Q: The target is the stress-response A/B barrel domain-containing protein from Chara braunii.

Target sequence: MLRHVALLEMKDGTPDSAVAGILTELESLKRTLPAEVKLVNYTFGQDAGLVPSGNAHVAVVADFEDEDGYRAYQSNAEHQAIIKNFIIPHLRKLTTSQFIIKA

Starting minibinder sequence: MSKKKKKKGERLSKKQKKILKKLAKEMDNIAKEAAKKGSKLAGEIGNIMIRADFEVYQFIEEGDPEEFEEFVKYLKEKLKEAKELFKESQ

A: Every structure and binding outcome discussed here is a computational prediction, not a measurement.

Q: Round 1 makes K40R+A42S+Y57F+E61A in the binder. What happens?

A: Binder K40 and A42 graze target R71 and S75, respectively. Binder Y57 rests on target I88 and P89, and E61 forms a salt bridge with target K11. The combination is predicted to be strongly deleterious, and the variant cannot be placed reliably on the target. Losing the salt bridge may contribute, but the mutations are not separated. The starting design remains the parent, the best design so far, on which the next round builds.

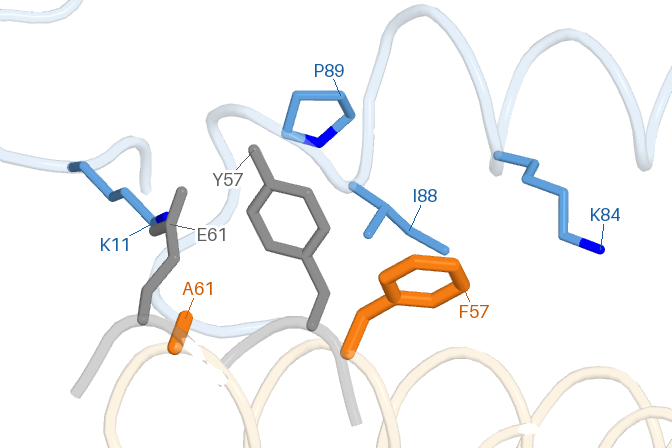
Binder Y57F+E61A near target K11, K84, I88 and P89, with old side chains gray, new ones orange and target residues blue. In every panel, a dashed line is a polar contact in that particular model; the text follows the consensus of the predictions, so the two can differ.

Q: What does R51V do in round 2?

A: R51, in binder helix 2, has no consistent partner on the target. The variant is far less likely to bind, by the model, and its position becomes uncertain. Valine favors helices less than arginine does, which could matter, but the parent's contacts do not explain the result.

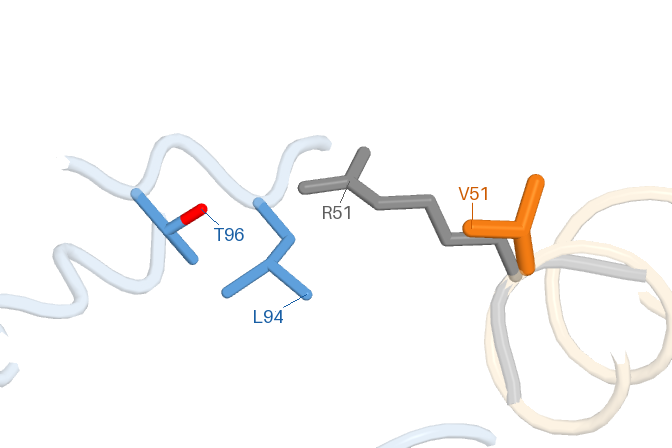
Binder R51V beside target L94 and T96.

Q: And K40Y in round 3?

A: K40 sits in a binder loop, just brushing target R71. Tyrosine there is predicted to destabilize the complex greatly. No dependable arrangement of the two chains emerges, and so light an original contact offers little explanation.

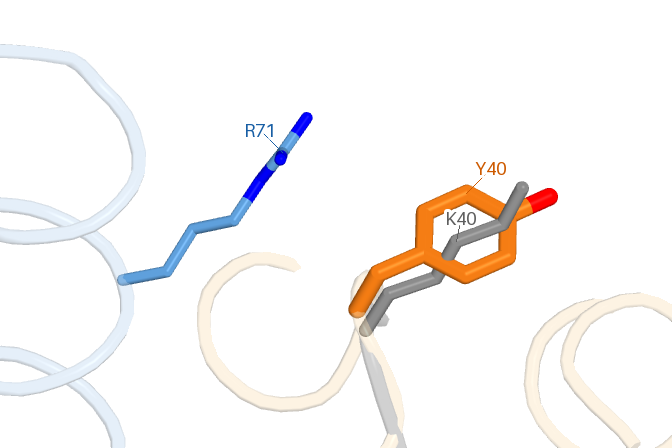
Binder K40Y with target R71.

Q: Round 4 is I50A. What does that isoleucine touch?

A: From binder helix 2, it lies against Q80, I83 and K84 on a target helix. The mutation is predicted to be highly deleterious, leaving no well-defined binding mode. Alanine is probably too short to cover target I83 and the nonpolar parts of the neighboring side chains.

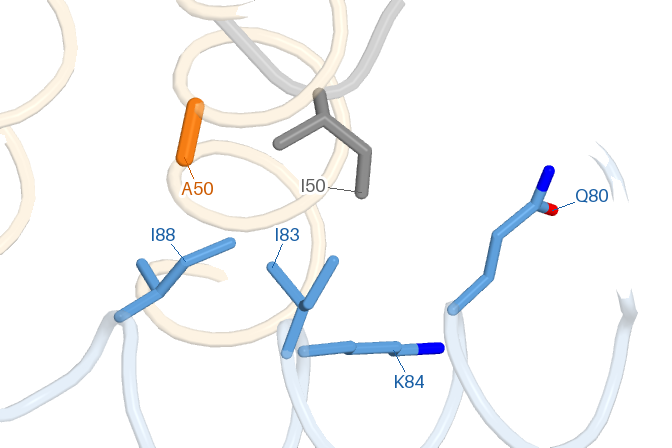
Binder I50A among target Q80, I83, K84 and I88.

Q: How does A42P+R51H+F54I+E62D fare in round 5?

A: All lie in binder helix 2. A42 skims target S75, F54 presses against target I88 and L91, and R51 and E62 make no lasting contact. By the model, this variant is much less likely to bind, and its placement is unresolved. Proline lacks a backbone amide hydrogen and might disturb the helix, though any of these mutations could be responsible.

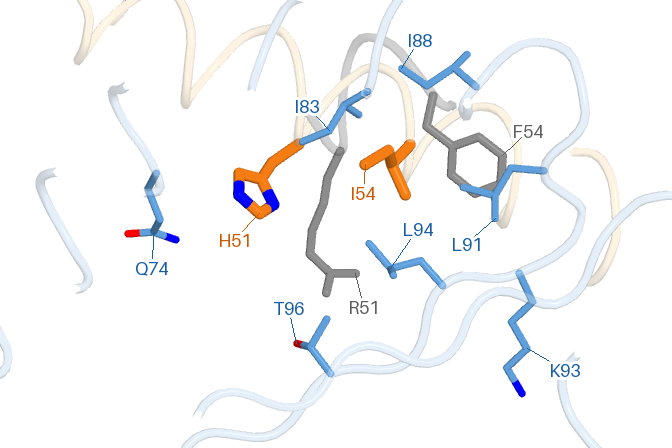
Binder F54I+R51H with target residues including I88, L91, L94 and T96.

Q: What about M49T in round 6?

A: M49, on binder helix 2, leans on target Q80 and K84. Threonine is predicted to destabilize the complex severely, and no clear interface remains. Its short, polar side chain probably cannot follow those long target side chains as methionine does.

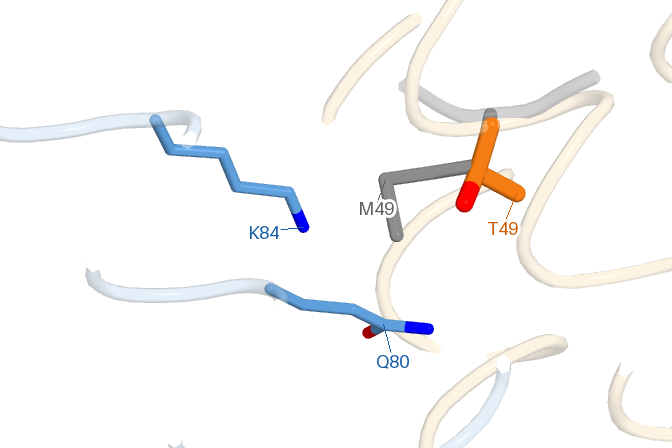
Binder M49T next to target Q80 and K84.

Q: Round 7 combines K40L+N47Q+R51K+E61Q. What is the result?

A: Binder K40 and N47 lightly touch target R71 and Q74, respectively. Binder R51 has no regular partner, while E61 pairs with target K11. The set is predicted to be strongly deleterious, with no trustworthy docked structure. Neutral glutamine cannot keep the salt bridge, which is one possible cause among several.

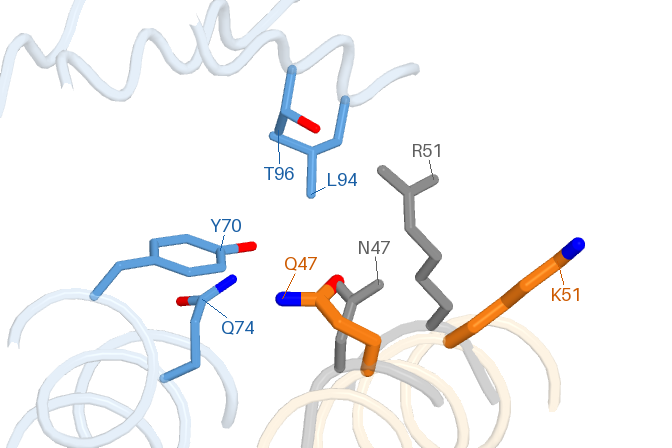
Binder N47Q+R51K near target Y70, Q74, L94 and T96.

Q: Round 8 brings M49L. How does leucine compare?

A: It replaces the methionine lying along target Q80 and K84, and the model makes the variant far less likely to bind. Its contacts cannot be assigned with confidence. Since leucine is also hydrophobic, this and M49T suggest that the site depends on methionine's reach and flexible, unbranched shape.

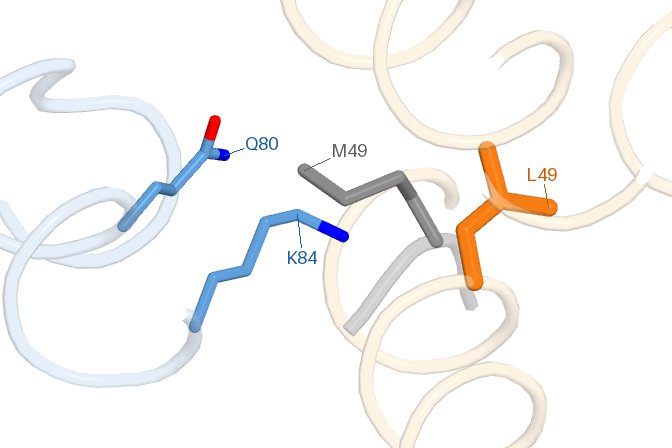
Binder M49L next to target Q80 and K84.

Q: What happens with Y74H in round 9?

A: Y74 belongs to binder helix 3 and has no persistent contact with the target. The mutation is predicted to be beneficial, so this variant becomes the parent. Histidine has no such contact either, leaving the gain unexplained by the interface. An indirect effect on how the binder's helices sit together is possible.

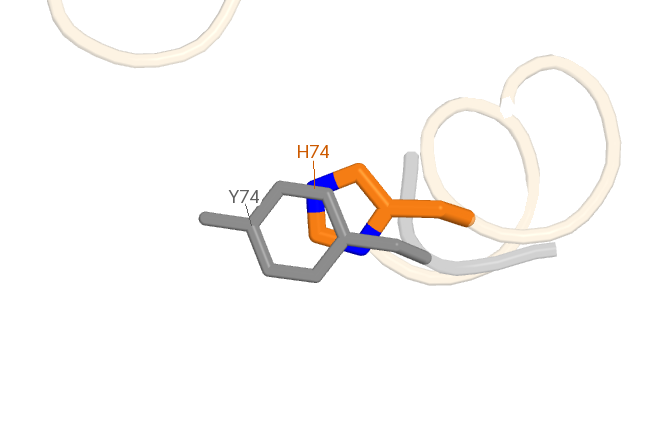
Binder Y74H, with no target residue close enough to be drawn.

Q: Round 10 adds Y57I to that parent. What follows?

A: Y57, on binder helix 2, covers target I88 and P89, where a helix gives way to a loop. Isoleucine is predicted to destabilize the complex greatly, and the binder has no settled position. A flat ring may fit this surface better than a branched aliphatic group, as aromatic rings often stack against proline.

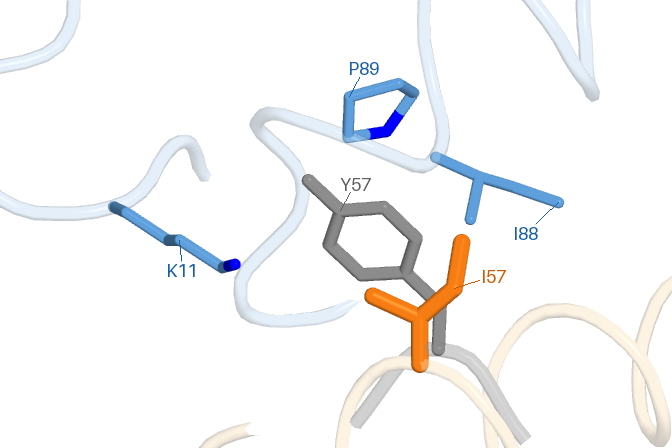
Binder Y57I with target K11, I88 and P89.

Q: And A35N in round 11?

A: A35, in binder helix 1, only just reaches target S75. The variant is less likely to bind, by the model, though the setback is smaller than the earlier ones. Asparagine makes a hydrogen bond to the backbone of target S75. That bond may not repay the cost of stripping water from the amide and fitting in a larger group.

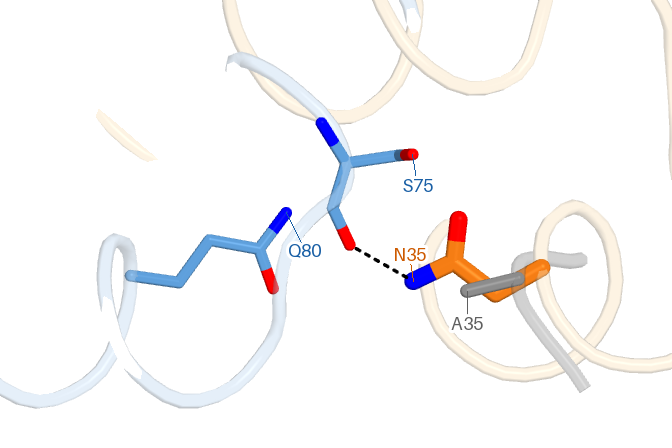
Binder A35N near target S75 and Q80.

Q: What does A42V do in round 12?

A: A42, early in binder helix 2, also has a glancing contact with target S75. Valine is predicted to be highly deleterious. It does sit more fully against that serine, but the extra bulk may hold the rest of the helix out of position, or its branching may strain the backbone. More contact need not mean a better fit.

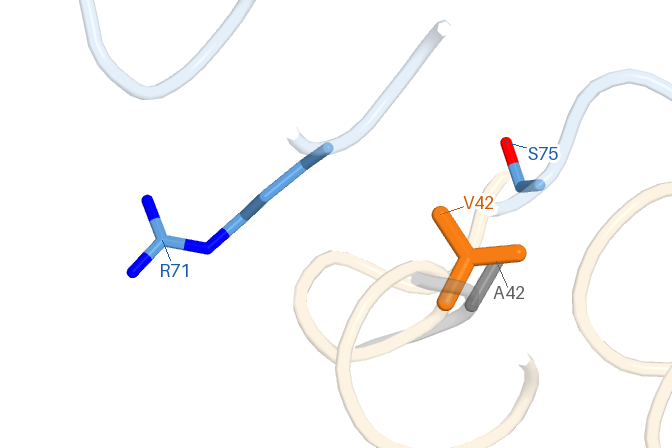
Binder A42V beside target R71 and S75.

Q: Round 13 is I50F. How does a ring do there?

A: The parent's isoleucine nestles against target Q80, I83 and K84. Phenylalanine is predicted to destabilize the complex sharply, and no convincing bound arrangement appears. Together with I50A, this suggests a site sensitive to size and shape, which alanine underfills and phenylalanine crowds.

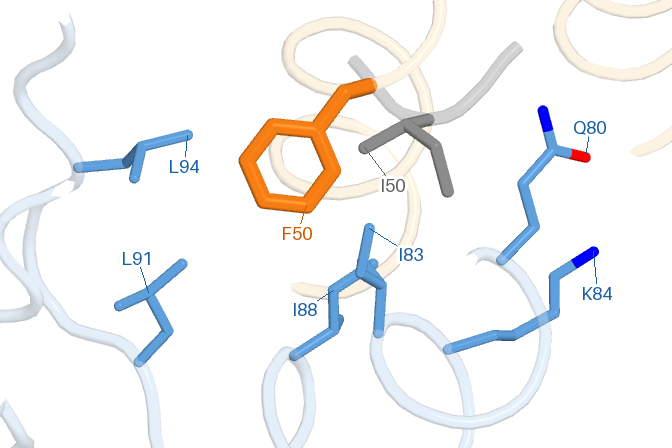
Binder I50F among target Q80, I83, K84, I88, L91 and L94.

Q: What comes of G43H+G46K+F54H+Y57W in round 14?

A: On binder helix 2, G43 grazes target R71, Q74 and S75, and G46 grazes target Q74 and Q80. Binder F54 meets target I88, L91, R92 and K93, while Y57 covers target I88 and P89. This variant is far less likely to bind, by the model, and its orientation is uncertain. The glycines may allow a close approach that large side chains block, but neither is changed alone.

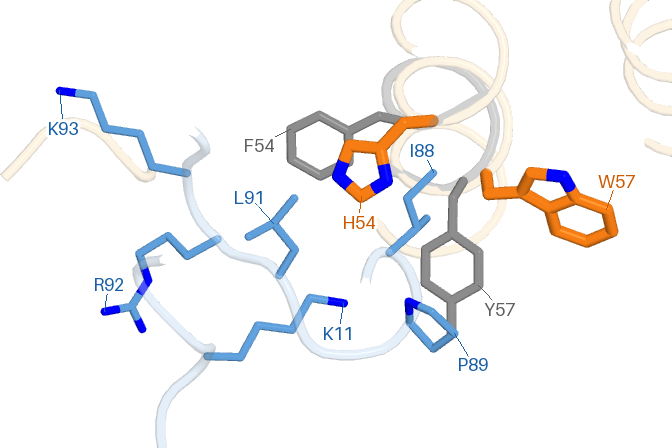
Binder F54H+Y57W, laid onto the parent's pose, with target K11, I88, P89, L91, R92 and K93.

Q: And A35L+E44W+I50L+F54L in round 15?

A: Binder A35 brushes target S75, and E44 forms a salt bridge with target R71. Binder I50 contacts target Q80, I83 and K84, and F54 contacts target I88 and L91. The predicted effect is strongly deleterious, with no reliable interface to inspect. The lost charge pair or altered packing could be responsible, but no single mutation can be blamed.

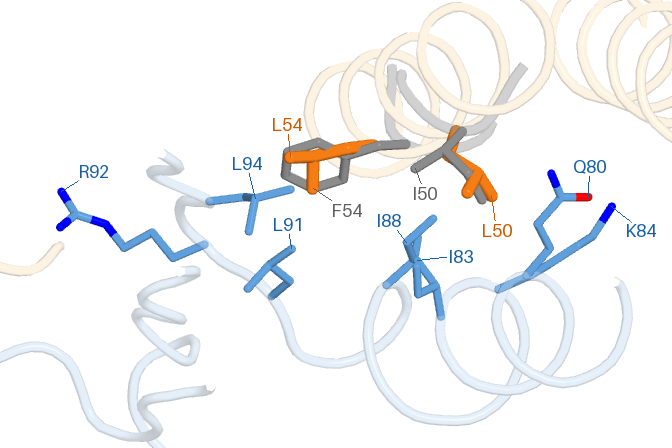
Binder I50L+F54L with target residues including Q80, I83, I88 and L91.

Q: Round 16 makes Q58L. What changes?

A: Q58, in binder helix 2, lies at the edge of target L91 and R92. Leucine is predicted to stabilize the complex, and it joins Y74H in the parent. It touches target K11, L91 and R92 only lightly, but binder E62 gains a salt bridge with target R92. Leucine may favor a helix position that brings those charges together.

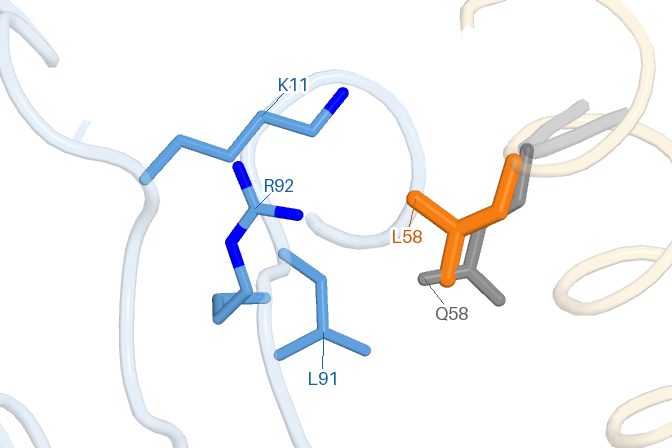
Binder Q58L near target K11, L91 and R92.

Q: How about K8N+D53Q+F54L+Y57H in round 17?

A: K8, in a binder loop, has no stable target contact. Binder D53 forms a salt bridge with target K84, F54 lies against target I88, L91, R92 and K93, and Y57 rests on target I88 and P89. The variant is more likely to bind, by the model, and all four mutations pass into the parent.

Binder Q53 now lies against target K84, and L54 keeps the contact with target I88 and L91. Binder H57 still covers target I88 and P89, adding hydrogen bonds to target K11 and the I88 backbone. Elsewhere, binder R51 settles against target L94 and hydrogen-bonds to its backbone. However, binder I50 loses its packing against target K84, and binder K32 brings a like charge near that lysine. The new hydrogen bonds may outweigh those costs, though the credit belongs to the whole set.

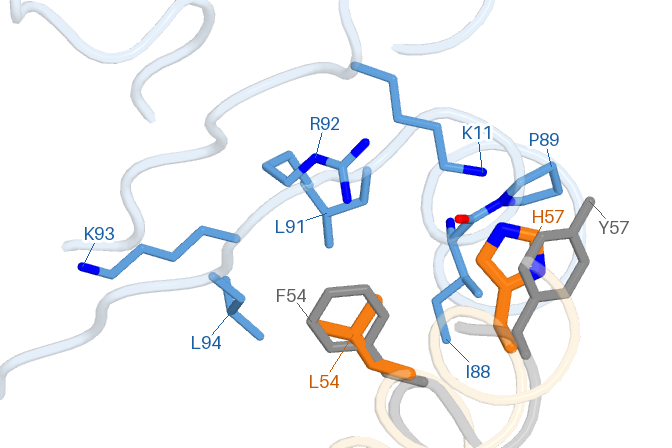
Binder F54L+Y57H with target K11, I88, P89, L91, R92, K93 and L94.

Q: What does K40Y+G43Q+R51S+E62D do in round 18?

A: Binder K40 skims target R71, and G43 skims target R71, Q74 and S75. Binder R51 rests on target L94 and hydrogen-bonds to its backbone and to target T96, while E62 pairs with target R92. The combination is predicted to destabilize the complex greatly, so the parent stays. No credible binding geometry emerges. Serine and aspartate may be too short to keep the old bonds, and K40Y is already predicted to be deleterious alone in round 3.

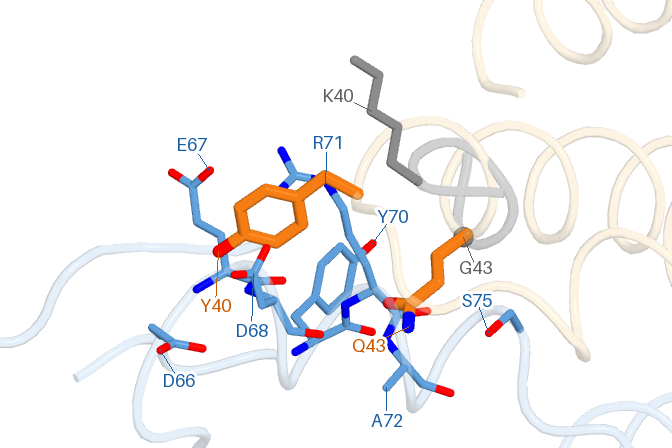
Binder K40Y+G43Q, laid onto the parent's pose, with target residues including Y70, R71, A72 and S75.

Q: Which design is best overall?

A: The round 17 design, carrying K8N+D53Q+F54L+Y57H+Q58L+Y74H. By the model, it is far more likely to bind than the starting design, and its interface is predicted with confidence.

Final sequence: MSKKKKKNGERLSKKQKKILKKLAKEMDNIAKEAAKKGSKLAGEIGNIMIRAQLEVHLFIEEGDPEEFEEFVKHLKEKLKEAKELFKESQ

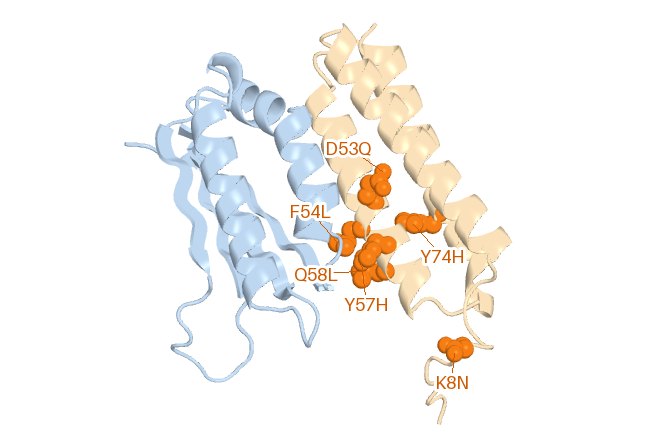
The whole final complex, with the target pale blue, the binder pale orange and side chains that differ from the start as orange spheres.

Q: What does this target want from a binder?

A: The predictions favor a helix with closely fitted nonpolar side chains along target Q80, I83, K84, I88 and L91. On the binder, that means methionine at 49, isoleucine at 50, and leucine or phenylalanine at 54, with leucine at 58 on the edge. Binder position 57 appears to suit a ring over target I88 and P89, with histidine also offering hydrogen bonds.

Around that patch, the favored design pairs binder D28, E44, E61 and E62 with target K84, R71, K11 and R92, respectively. Binder Q53 also meets target K84, and the long binder R51 reaches the target strand at L94 and T96. Away from the interface, histidine is favored over tyrosine at binder position 74.

The predictions argue against enlarging binder A35 or A42, shrinking or enlarging I50, putting branched side chains at 49, 51 or 57, or placing tyrosine at 40. Keeping binder G43, G46 and the salt-bridging glutamates also looks prudent, although that evidence comes only from combined mutations.